# A nanobody against Immunity protein 7, substitution by substitution

The surface covered by this nanobody had two parts: a helical face mixing hydrophobic and charged side chains, many of them acidic, and a neighboring strand. It belonged to Immunity protein 7 of an Actinomycetes polymorphic toxin system.

Target sequence: MFEYHGWVTVQHSASDESDAQLEGAYRAAEDIVRSLMSGRGLADIRIVNGVAQVHLAGFLNRRGCEGEEVIDSFCGIGTVAPGSYGMMYIRDDEDRSGLGNEFQVLVMRQGVTAVVRDTHLSPCIPMIEDDF

Starting nanobody: EVQLVESGGGVVQPGGSLRLSCAASGFTISDYGMSWVRQAPGKGPEWVSWIKKKSDKTFYADSVKGRFTISRDNSKNTLYLQMNSLRPEDTALYYCARDKIIYEGEPSVYSSQGTLVTVSS

All structures and changes in binding were computed, and none was checked by experiment. Numbering runs sequentially along each chain, without an antibody scheme.

Initially, binder Trp47, Trp50 and Phe59 lay against the helices, while binder Ile102 formed backbone hydrogen bonds with the strand at target Thr113 and Val115. Each variant was made from, and compared with, the best design so far, called the template.

## Lys52Tyr + Lys53Tyr

Binder Lys52 hydrogen-bonded to target Ser35 and Ser73 and formed a salt bridge with Glu69; Lys53 paired with target Glu68 and touched Asp72. With two tyrosines, predicted affinity was essentially unchanged, and the template stayed. Tyr52 hydrogen-bonded to the target's Glu69 backbone and Tyr53 to its Glu68, and both touched Asp72, perhaps offsetting the lost salt bridges.

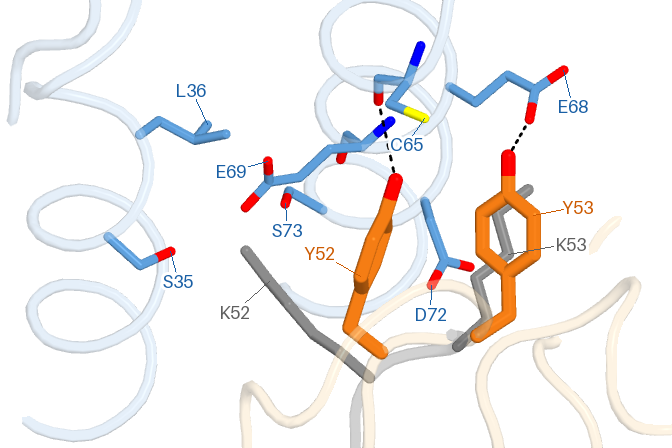
Lys52Tyr + Lys53Tyr near target Glu68, Glu69 and Asp72, with old side chains gray, new ones orange and target residues blue. Here and below, any dashes link polar atoms that lie close in one sampled model; only those that persist from model to model count as bonds in the text.

## Lys54Arg

Binder Lys54 had no stable partner on the target. The calculation was indifferent to arginine, which was not kept. It found no lasting contact either.

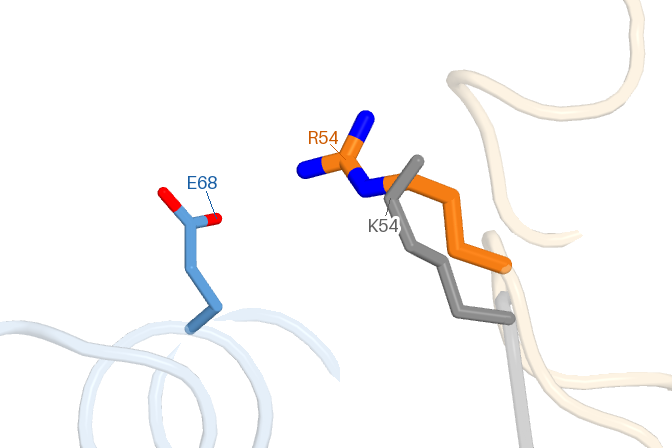
Lys54Arg beside target Glu68.

## Gly33Lys + Lys57His + Tyr103Ile

Binder Gly33 grazed target Asp72, Lys57 rested on target Ser35, and Tyr103 on target Val115. This variant was strongly disfavored by the calculation. It could not be placed reliably on the target, so contacts cannot explain the result.

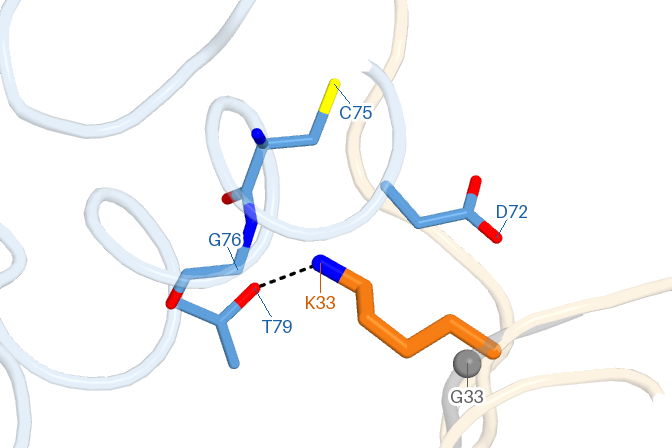
Gly33Lys with target Asp72, Cys75, Gly76 and Thr79.

## Lys53Ala + Lys54Arg + Ile102Tyr

Binder Lys53 paired with target Glu68, Lys54 was unengaged, and Ile102 lay against target Val112 and Ala114. Predicted affinity increased, and this variant became the template. Arg54 now formed salt bridges with target Glu68 and Asp72, while Tyr102 preserved the strand contacts. Since Lys54Arg alone had been neutral, shortening residue 53 may have opened these acids to the arginine, although Tyr102 could also have contributed.

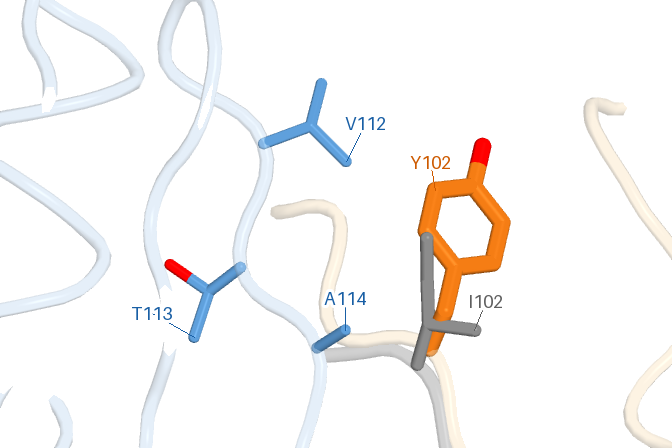
Ile102Tyr against target Val112, Thr113 and Ala114.

## Lys52Thr + Tyr102Glu

Binder Lys52 still engaged target Ser35, Glu69 and Ser73, and Tyr102 covered target Val112 and Ala114. The calculation favored the pair, and both were carried forward. Thr52 had no persistent contact, and Glu102 lost target Val112 but kept its backbone bonds. Target Asp72 now touched binder Trp50 instead of Ala53. That repacking may have helped, but neither substitution can be credited separately.

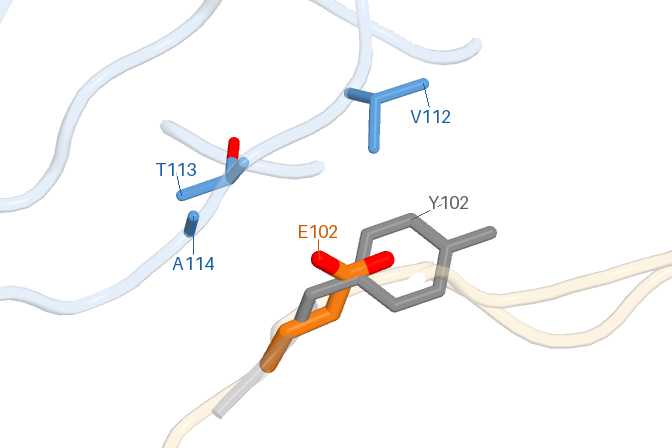
Tyr102Glu beside target Val112, Thr113 and Ala114.

## Thr52Lys + Ala53Gly + Ser55Leu

Binder Thr52 was unengaged, while Ala53 and Ser55 only brushed target Asp72 and Glu69, respectively. Predicted affinity decreased. Lys52 recovered its polar bonds and Leu55 met target Glu69, so added contacts were no guarantee of improvement. Stripping water from lysine, or loosening the loop with glycine, may have cost more than they returned.

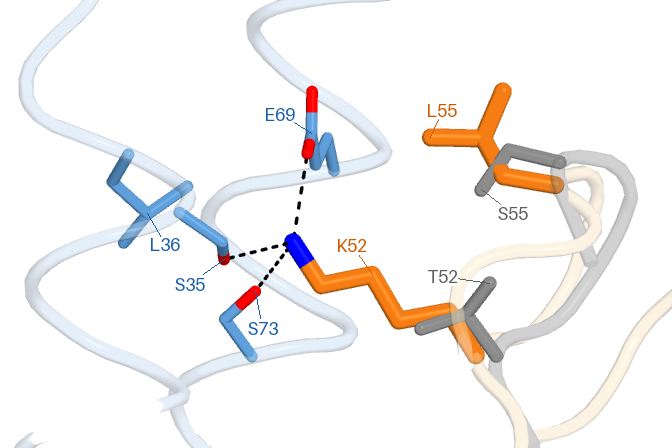
Thr52Lys + Ser55Leu near target Ser35, Glu69 and Ser73.

## Thr52Phe + Lys100Arg + Glu102Ile

Binder Thr52 lacked a partner, Lys100 touched target Val112 and shared a backbone bond with Thr113, and Glu102 paired with the same strand. The combination was disfavored by the calculation. Phe52 reached target Glu69 and Ile102 reached target Val112, but Arg100 nearly lost the strand, and binder Lys57 lost a bond to the target's Ser35 backbone. These losses possibly outweighed the new packing.

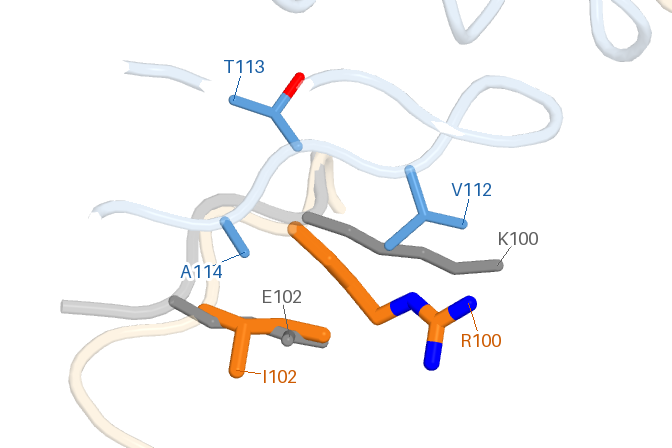
Lys100Arg + Glu102Ile along target Val112, Thr113 and Ala114.

## Glu102Leu

Binder Glu102 touched target Ala114, between its backbone partners. Leucine left predicted affinity about level, and the template kept glutamate. Leu102 retained the backbone bonds and gained target Val112, while binder Lys100 lost its strand contacts. Backbone pairing needs no particular side chain, which probably explains the tolerance.

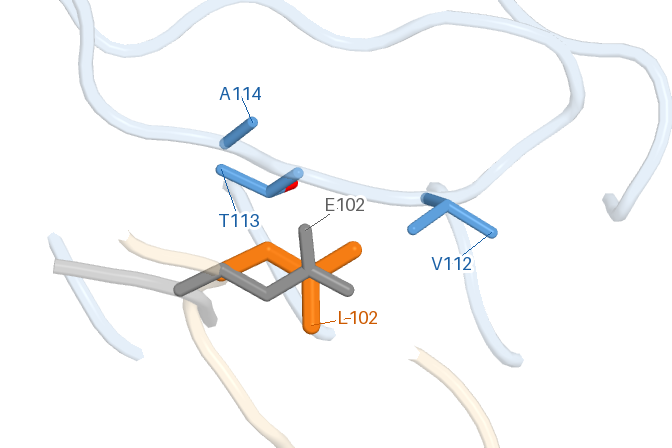
Glu102Leu with target Val112, Thr113 and Ala114.

## Lys57Arg + Phe59Leu + Glu102Arg

Binder Lys57 bonded to target Ser35 and Glu69, Phe59 covered target Asp31, Ile32 and Ser35, and Glu102 lay along the strand. Predicted affinity decreased sharply. Arg57 kept both partners and added target Ser73, but Leu59 lost target Ser35 and Arg102 lost target Ala114. Reduced packing at either place could have been responsible.

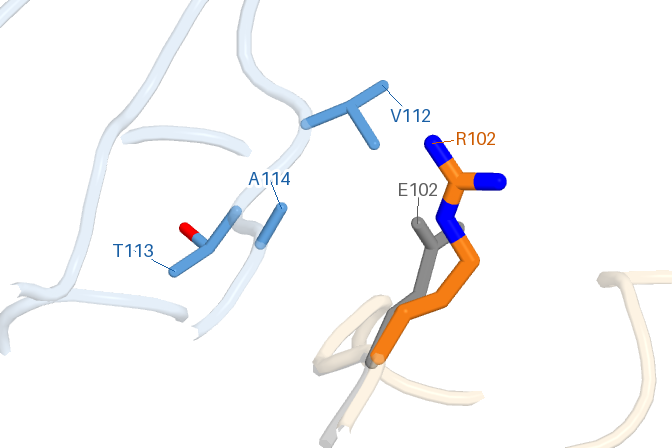
Glu102Arg near target Val112, Thr113 and Ala114.

## Trp50Ser + Glu102Thr

Binder Trp50 spanned target Ile32, Asp72 and Gly76, and Glu102 touched target Ala114. The calculation heavily disfavored this variant. Ser50 merely skimmed target Thr79 and Val80, and Thr102 kept only the backbone bonds. A helical glycine leaves room for a large ring, so losing tryptophan was the likelier cause, though it was not isolated.

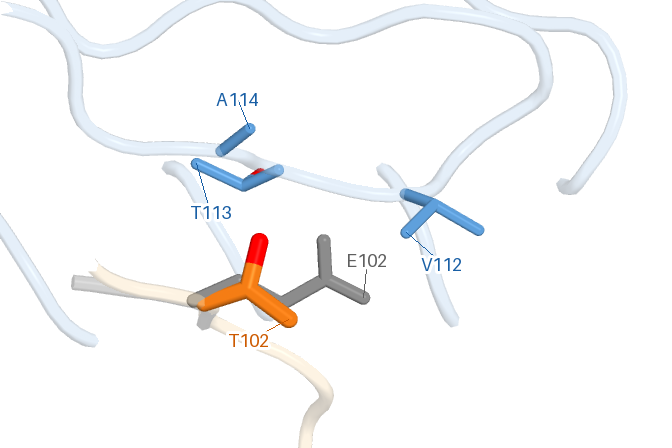
Glu102Thr beside target Val112, Thr113 and Ala114.

## Thr52Ile

Binder Thr52 made no lasting target contact. With isoleucine, predicted affinity increased, giving a new template. Ile52 nestled against target Glu69 and Asp72. Binder Glu104 gained a backbone bond to target Val115, while Lys100 lost its bond to target Thr113. Even acidic residues offer carbon atoms for packing, and isoleucine plausibly fitted them better than the shorter threonine.

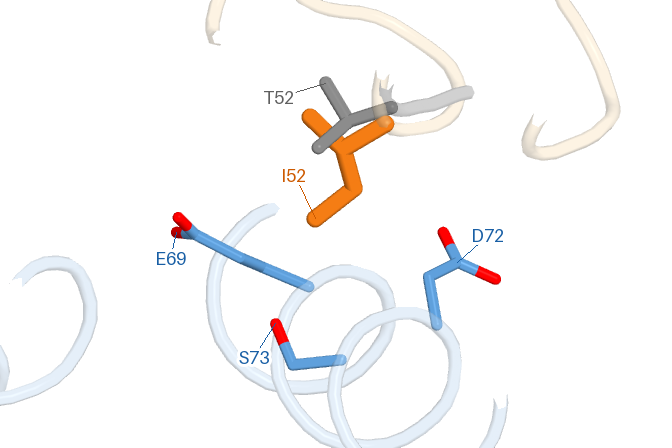
Thr52Ile among target Glu69, Asp72 and Ser73.

## Ala53Gly + Phe59Leu

Binder Ala53 scarcely reached target Asp72, while Phe59 sat on target Asp31, Ile32 and Ser35. A large decrease in predicted affinity followed. Leu59 again missed Ser35, and target Asp72 lost both its packing with binder Trp50 and its salt bridge with Arg54. Either substitution might have unsettled the helical face.

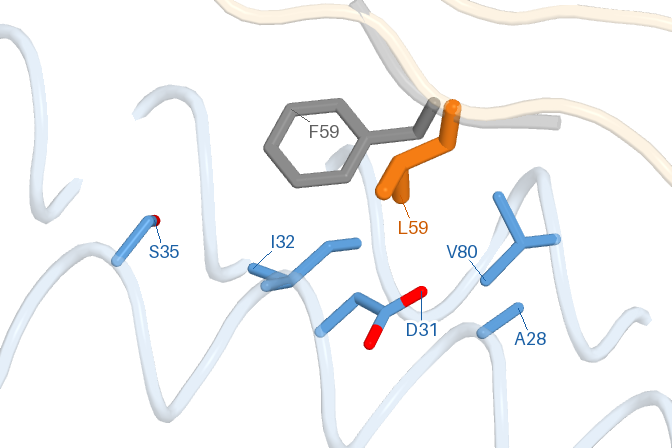
Phe59Leu with target Ala28, Asp31, Ile32, Ser35 and Val80.

## Asp31Ser + Ile52Ser + Ala53Gly

The binder's own Asp31 had no stable contact, Ile52 touched target Glu69 and Asp72, and Ala53 grazed the latter. This set was strongly disfavored by the calculation. The backbones of binder Gly53 and Arg54 bonded to target Asp72, but the Ile52 packing and the Arg54 salt bridge to that aspartate vanished. The new hydrogen bonds were apparently poor compensation.

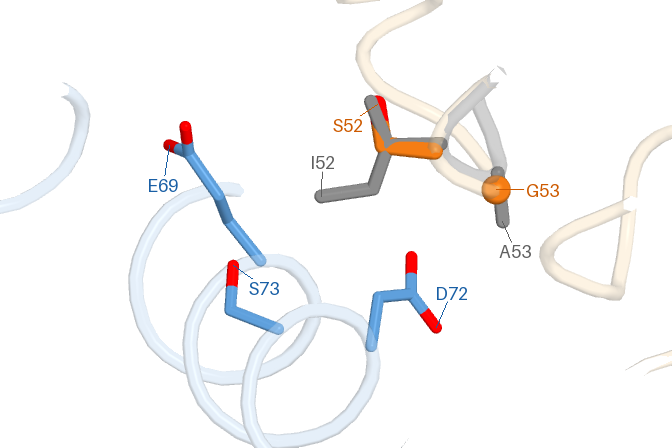
Ile52Ser + Ala53Gly near target Glu69, Asp72 and Ser73.

## Phe59Met + Glu102Phe

Binder Phe59 contacted target Asp31, Ile32 and Ser35, and Glu102 contacted target Ala114. Predicted affinity decreased greatly. Met59, like leucine, missed Ser35, while Phe102 traded target Ala114 for Val112 and kept its backbone bonds. The earlier tolerance at 102 suggests, without proving, that position 59 mattered more.

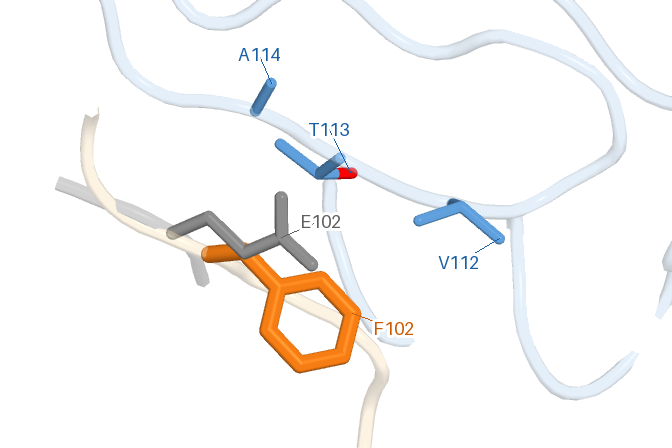
Glu102Phe against target Val112, Thr113 and Ala114.

## Phe59Leu

Here only the binder's ring over target Asp31, Ile32 and Ser35 was replaced. The calculation strongly disfavored the substitution. Leu59 lost target Ser35, binder Trp50 lost target Asp72, and binder Glu104 lost its backbone bond to target Val115. Hydrophobicity alone seemed insufficient, and the broad ring may have helped seat the whole nanobody. This substitution could account for both earlier decreases in variants containing it.

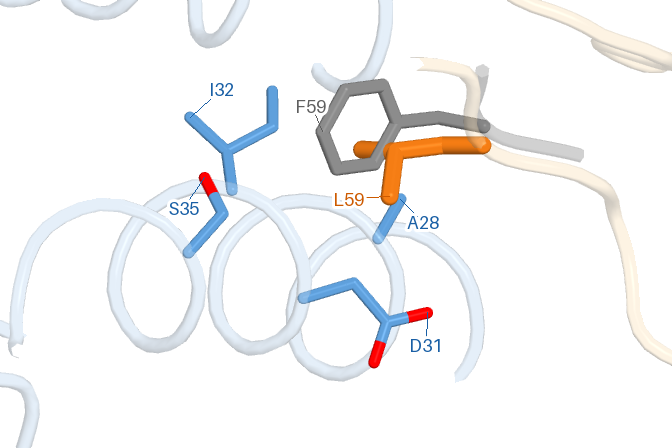
Phe59Leu beside target Ala28, Asp31, Ile32 and Ser35.

## The resulting design and what the target wants

The best design carried Lys52Ile + Lys53Ala + Lys54Arg + Ile102Glu. The calculation favored it far above the start and modelled its interface with confidence.

Final nanobody: EVQLVESGGGVVQPGGSLRLSCAASGFTISDYGMSWVRQAPGKGPEWVSWIIARSDKTFYADSVKGRFTISRDNSKNTLYLQMNSLRPEDTALYYCARDKIEYEGEPSVYSSQGTLVTVSS

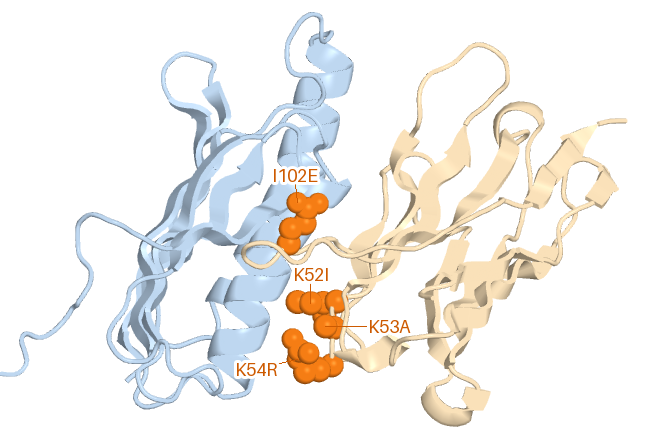
The whole final complex, with the target pale blue, the binder pale orange and side chains that differ from the start as orange spheres.

On the helical face, the predictions favor large aromatics at binder positions 59 and, less certainly, 50. Beside the target's acidic patch of Glu68, Glu69 and Asp72, they favor a branched hydrophobic isoleucine at 52, and a small alanine at 53 together with arginine at 54. Binder Trp47, Asp62 and Lys65 also contacted the helices but were never varied.

Along the strand, the models favor backbone pairing with target Thr113 and Val115, with glutamate and leucine serving about equally at binder position 102. They argue against replacing Phe59 with an aliphatic side chain. Serine at 50 or 52 and glycine at 53 also look best avoided, although each was disfavored only alongside other substitutions.